User: What surface of the target does the binder cover?

Advisor: A mostly helical face of a cytoplasmic protein from Planctomycetota, possibly a single domain of it, where hydrophobic side chains lie beside glutamates. The binder is a nanobody. All structures and binding effects here come from prediction, not laboratory measurement.

User: Here are the sequences, each numbered sequentially, without an antibody scheme.

Target: MAKYYVQSGNVRVVLEADDAEKAALWVVHKTMQQVIPVYEDDELSPEEKSEVSLLQGLMVLGNTIQVSEQGFDRLDALELDTFELMVHWNQLMIALDRLAAVLE

Starting nanobody: QVQLVETGGGLVQPGGSLRLSCTASGFGVDKGIKTWYRQAPGKQRELVAVISTNGKHTNYTDSVRGRFTISRDNTKNMVYLQMNSLKPEDTAVYYCNVLSSDSWGQGTQVTVSS

A model of the two together, with the target as the first chain:
Amino acid sequence: MAKYYVQSGNVRVVLEADDAEKAALWVVHKTMQQVIPVYEDDELSPEEKSEVSLLQGLMVLGNTIQVSEQGFDRLDALELDTFELMVHWNQLMIALDRLAAVLE
Amino acid sequence: QVQLVETGGGLVQPGGSLRLSCTASGFGVDKGIKTWYRQAPGKQRELVAVISTNGKHTNYTDSVRGRFTISRDNTKNMVYLQMNSLKPEDTAVYYCNVLSSDSWGQGTQVTVSS
């Protein structure tokens, strides 16, 4: 576990994680939980819900996510592509949801 | 793979309008989320607008919300960006893209100057 400074767009978060990519994924996860609307009367398909979530996340985070153990605004920060990380996050959430359904 | 051609840029005065067009060709061009980005001189390329695969859902960066409208015509494999109330800070090269594509077109220059 190490302390990571994660930033993207206007988002700036400090957290502990096992590695830089997990730190970035956690920030994506927290962002998506806060910006995804709950819509009870919506007839969105699972695919439409996934796309709407990605659209919302892409507009909250910047084009890249920067991760450093040293601080914000570091030139040596690890730079991750936000689109790719959002896609990976979505795939993980689908896998976890399917696993939860099996274990219930 | 995917080939992208942007058109419709030009020189316009503040408050003016332009409509950008994007032709996408290649496998699966009628599928996937489509995007518009822009890059001003000396700045990083920034996301401007996104549109869902079926065209029903859109989102915009705050600086253009209410002024720009993304749309798509999947029968013609076209994506559009209607830009109204243009400001000097909208001056940039505009690019369209498909989600998960690392290929870029040449872009189209938009210059807003009095």

Where do they meet?

Advisor: The binder's CDR1, CDR2 and framework cover the target's stretch from Glu48 to Asn63, while its Tyr37 and Leu99 rest on target Phe83. All mutations are in the binder, and each mutant is compared with the incumbent, the best design so far.

User: CDR2's His57 packs against target Val52. Does glutamine in its place improve predicted recognition?

Advisor: No, predicted recognition worsens, and no reliable pose emerges. The flat ring may suit that valine better than a flexible amide does.

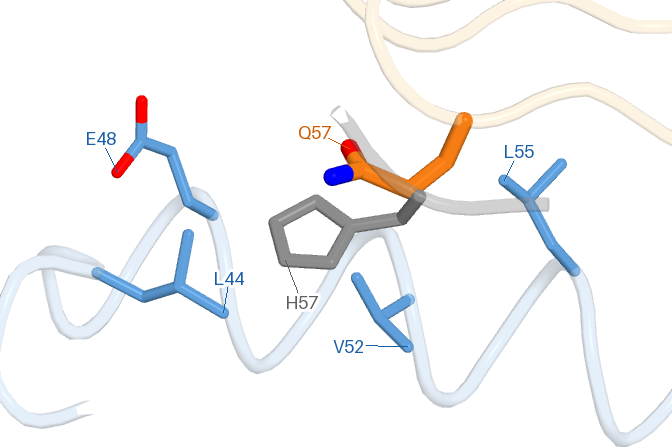
Glutamine in place of His57 near target Glu48 and Val52, with the old side chain gray, the new orange and target residues blue. Dashes in these pictures mark polar contacts in a single prediction; the text follows the consensus of the predictions, so the two can differ.

User: Good or bad for binding: aspartate in place of Ser100, a CDR3 residue grazing target Val87?

Advisor: Bad, by prediction. The binder's placement becomes uncertain, perhaps because a charge sits poorly beside a hydrophobic side chain.

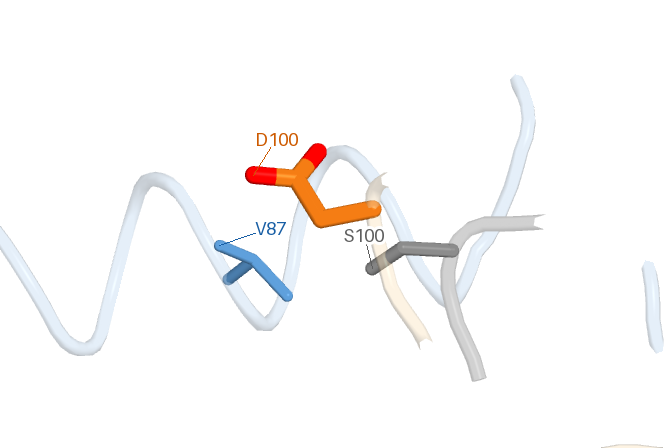
Aspartate in place of Ser100, with target Val87.

User: CDR1's Lys34 has no stable contact, and CDR3's Leu99 touches target Phe83. Would arginine in place of Lys34, plus phenylalanine in place of Leu99, compromise the hold?

Advisor: Unlikely; the predicted hold stays about the same, so the incumbent remains. Arg34 finds no steady partner. Phe99 spreads across target Leu54, Leu58, Phe83, Met86, Val87 and Asn90, and binder Glu46 hydrogen-bonds to target Asn63. Why this brings no gain is unclear.

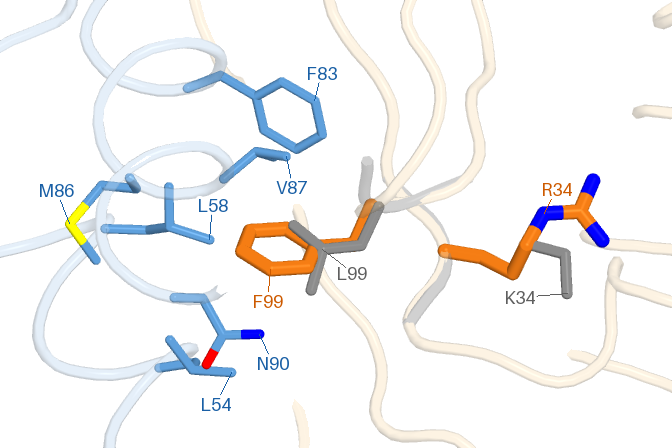
Phenylalanine in place of Leu99 and arginine in place of Lys34, old binder overlaid on the new pose, with target Leu58, Phe83 and Met86.

User: CDR2's Ser52 brushes target Glu51 and Leu55. True or false: aspartate in its place costs binding.

Advisor: True, the predicted loss is large, with no dependable pose. The carboxylate probably repels that glutamate.

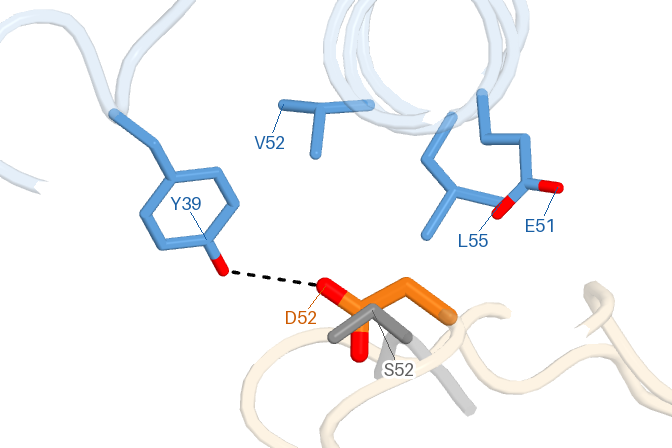
Aspartate in place of Ser52, with target Glu51 and Leu55.

User: CDR1's Thr35 lightly touches target Phe83. Is the mutant with tyrosine in its place predicted to improve on the incumbent?

Advisor: No, it is a step backward in the prediction, and its position is unresolved. There may be too little room for a ring.

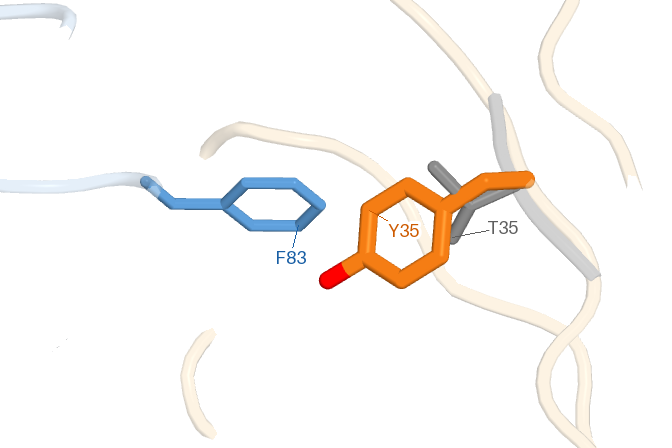
Tyrosine in place of Thr35, overlaid on the earlier pose, with target Phe83.

User: Does arginine in place of His57, which lies against target Val52, improve recognition?

Advisor: No, predicted recognition worsens sharply, leaving no trustworthy pose. As with glutamine, a flexible polar chain seems a poor substitute for the ring, even with acidic target residues nearby.

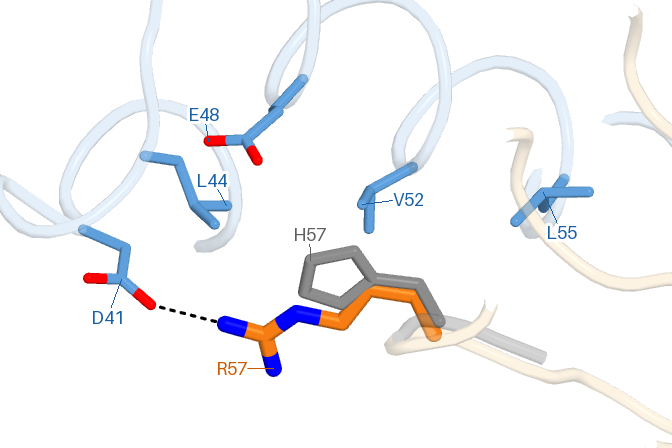
Arginine in place of His57, with target Asp41, Glu48 and Val52.

User: Good or bad: alanine in place of Ser52, at the edge of target Glu51 and Leu55?

Advisor: Bad for predicted binding, though less so than aspartate. The pose is again uncertain. Alanine only removes the hydroxyl, so that group may support the loop or its polar surroundings.

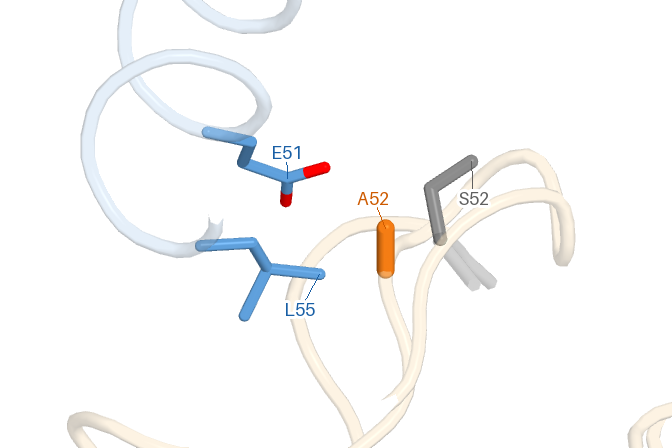
Alanine in place of Ser52, with target Glu51 and Leu55.

User: CDR1's Ile33 packs on target Glu51 and Leu55, which binder Ser52 skims. Would asparagine in place of Ile33, with arginine in place of Ser52, compromise the hold?

Advisor: Yes, severely, in the prediction, and no convincing pose remains. Lost hydrophobic packing or crowding by arginine could be responsible; the pair cannot be separated.

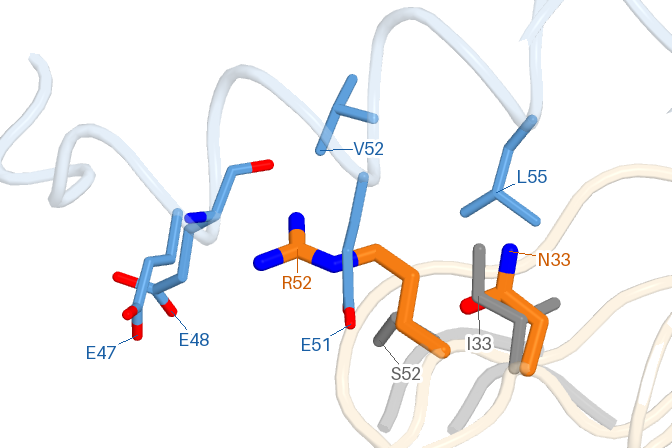
Asparagine in place of Ile33 and arginine in place of Ser52, overlaid on the earlier pose, with target Glu51 and Leu55.

User: CDR2's Asn59 rests on target Met59. True or false: isoleucine in its place costs binding.

Advisor: True, predicted binding falls steeply and the placement is unreliable. A hydrophobic residue would seem to suit methionine, so the contacts do not explain this.

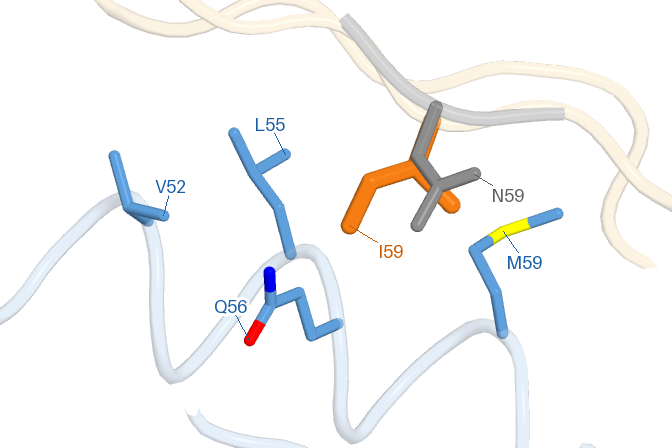
Isoleucine in place of Asn59, overlaid on the earlier pose, with target Leu55, Gln56 and Met59.

User: CDR3's Asp102 has no steady target contact. Is glutamine in its place predicted to beat the incumbent?

Advisor: Yes, it is a large predicted improvement and becomes the incumbent. Gln102 packs on target Val87 and hydrogen-bonds to target Gln91. Binder Leu99 adds packing on target Met86, Val87 and Asn90, although binder Val50 leaves target Met59. The longer, neutral side chain probably helps CDR3 settle along this helix.

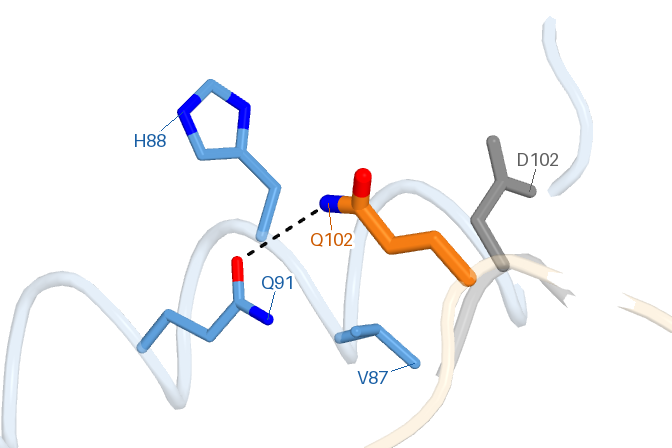
Glutamine in place of Asp102, old binder overlaid on the new pose, with target Val87, His88 and Gln91.

User: CDR2's Thr53 hydrogen-bonds to target Glu51, and binder Leu99 now contacts target Leu54, Phe83, Met86, Val87 and Asn90. Does serine in place of Thr53, plus isoleucine in place of Leu99, improve recognition?

Advisor: No, predicted recognition is far worse, without a credible pose. Serine may steady the loop less well, or isoleucine's branching near the backbone may fit the patch poorly. Neither is tested alone.

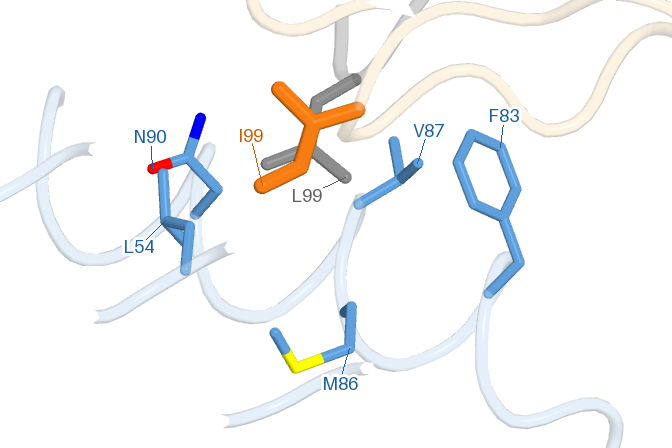
Isoleucine in place of Leu99, overlaid on the earlier pose, with target Leu54, Phe83 and Met86.

User: Good or bad: threonine in place of Ile33, which packs against target Glu51, Leu54 and Leu55?

Advisor: Very bad, by prediction, and the binder has no clear position. Smaller and more polar, threonine probably covers the leucines poorly.

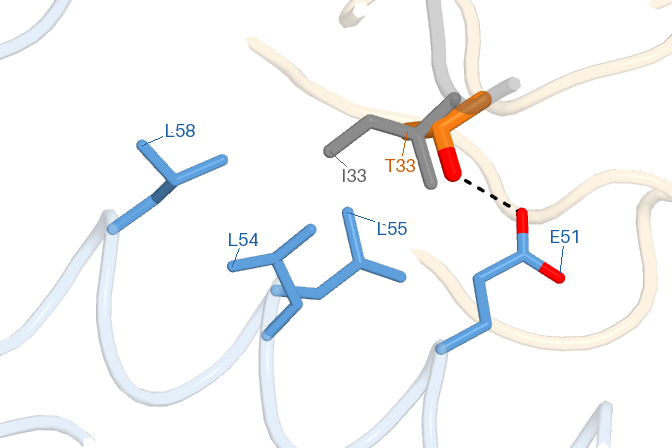
Threonine in place of Ile33, with target Glu51, Leu54 and Leu55.

User: CDR2's Val50 touches target Leu55, and binder Leu99 occupies the patch around target Phe83. Would isoleucine in place of Val50, with phenylalanine in place of Leu99, compromise the hold?

Advisor: Unlikely; the predicted hold is roughly unchanged, and the incumbent stays. Ile50 keeps the same partner, while Phe99 retains leucine's contacts and adds target Leu58. Both positions appear to tolerate extra hydrophobic bulk without profiting from it.

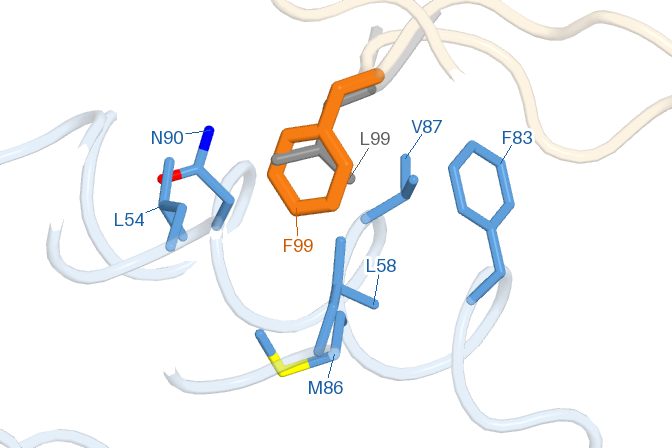
Phenylalanine in place of Leu99, with target Leu54, Leu58, Phe83 and Met86.

User: Binder Leu99 covers that patch, and binder Gln102 meets target Val87 and Gln91. True or false: glutamine in place of Leu99, plus methionine in place of Gln102, costs binding.

Advisor: True, with a large predicted loss. Gln99 keeps only target Phe83, and Met102 merely grazes target Asp81 and Glu84. The framework also loses Arg45's salt bridge to target Asp81, Leu47's backbone hydrogen bond to target Asn63, and Trp104's packing on target Phe83. Each mutation plausibly mismatches its site, putting an amide on a hydrophobic patch or removing a hydrogen-bond partner.

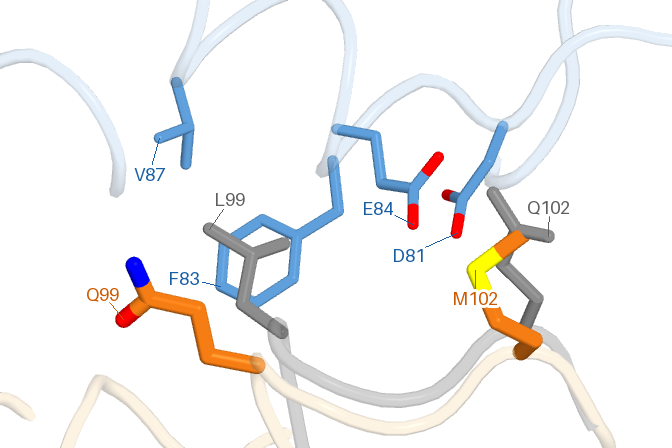
Glutamine in place of Leu99 and methionine in place of Gln102, old binder overlaid on the new pose, with target Asp81, Phe83, Glu84 and Val87.

User: Is phenylalanine in place of Ile33, against target Glu51, Leu54 and Leu55, predicted to improve on the incumbent?

Advisor: No, it is a long step backward in the prediction, with no settled pose. Taken with threonine, this suggests the site needs isoleucine's shape as well as its hydrophobicity.

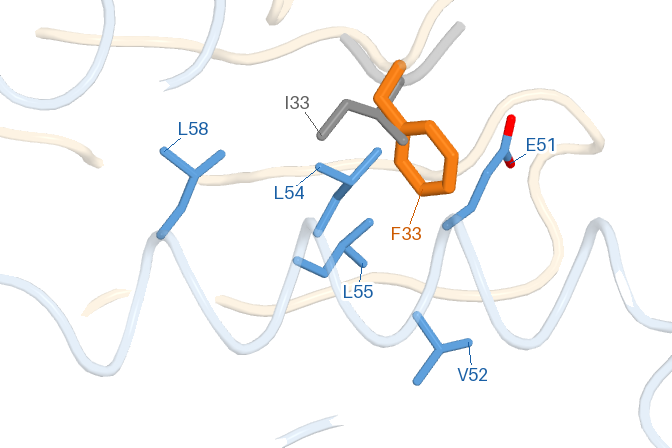
Phenylalanine in place of Ile33, overlaid on the earlier pose, with target Glu51, Leu54 and Leu55.

User: In CDR2, Gly55 has no stable contact and Lys56 just reaches target Glu48. Does leucine in place of Gly55, with glycine in place of Lys56, improve recognition?

Advisor: Yes, predicted recognition improves, making this the incumbent. Binder Leu55 packs on target Leu44 and Glu48, while Gly56 has no steady contact. The backbones of binder Gly32, Asn54 and Leu55 gain hydrogen bonds to target Glu51, and binder Ser52 packs against it. Binder Ile33 loses target Glu51, binder Leu47 loses target Met59, and the Arg45 salt bridge goes. Glycine may let the loop bend to present the leucine, but neither mutation can be credited alone.

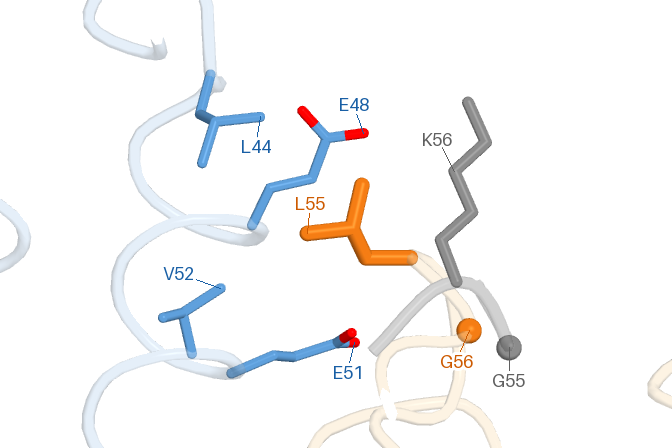
Leucine in place of Gly55 and glycine in place of Lys56, old binder overlaid on the new pose, with target Leu44, Glu48 and Glu51.

User: Which design is best overall?

Advisor: That one, carrying Leu55, Gly56 and Gln102. It is predicted to be far better than the start, with a confidently modelled interface.

Final nanobody: QVQLVETGGGLVQPGGSLRLSCTASGFGVDKGIKTWYRQAPGKQRELVAVISTNLGHTNYTDSVRGRFTISRDNTKNMVYLQMNSLKPEDTAVYYCNVLSSQSWGQGTQVTVSS

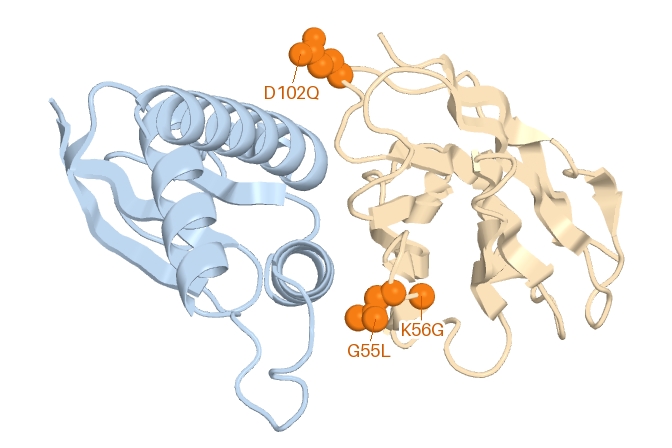
The whole final complex, target pale blue and binder pale orange, with side chains that differ from the start as orange spheres.

User: What does this target want from a binder?

Advisor: The predictions favor a CDR2 loop whose backbone hydrogen-bonds to target Glu51, with the binder's Leu55 and Gly56 together extending the interface to target Leu44. They favor isoleucine at binder position 33 against target Leu54 and Leu55, and leucine or phenylalanine at 99 on the patch around target Phe83, which binder Tyr37 and Trp104 also cover. At binder position 102, they favor glutamine's neutral amide facing target Gln91.

They also favor keeping the binder's small Ser52 and Thr35, along with His57 and Asn59. The changes to avoid are aspartate at binder 52 or 100, a polar or aromatic residue at 33, a flexible polar chain at 57, and extra bulk at 35.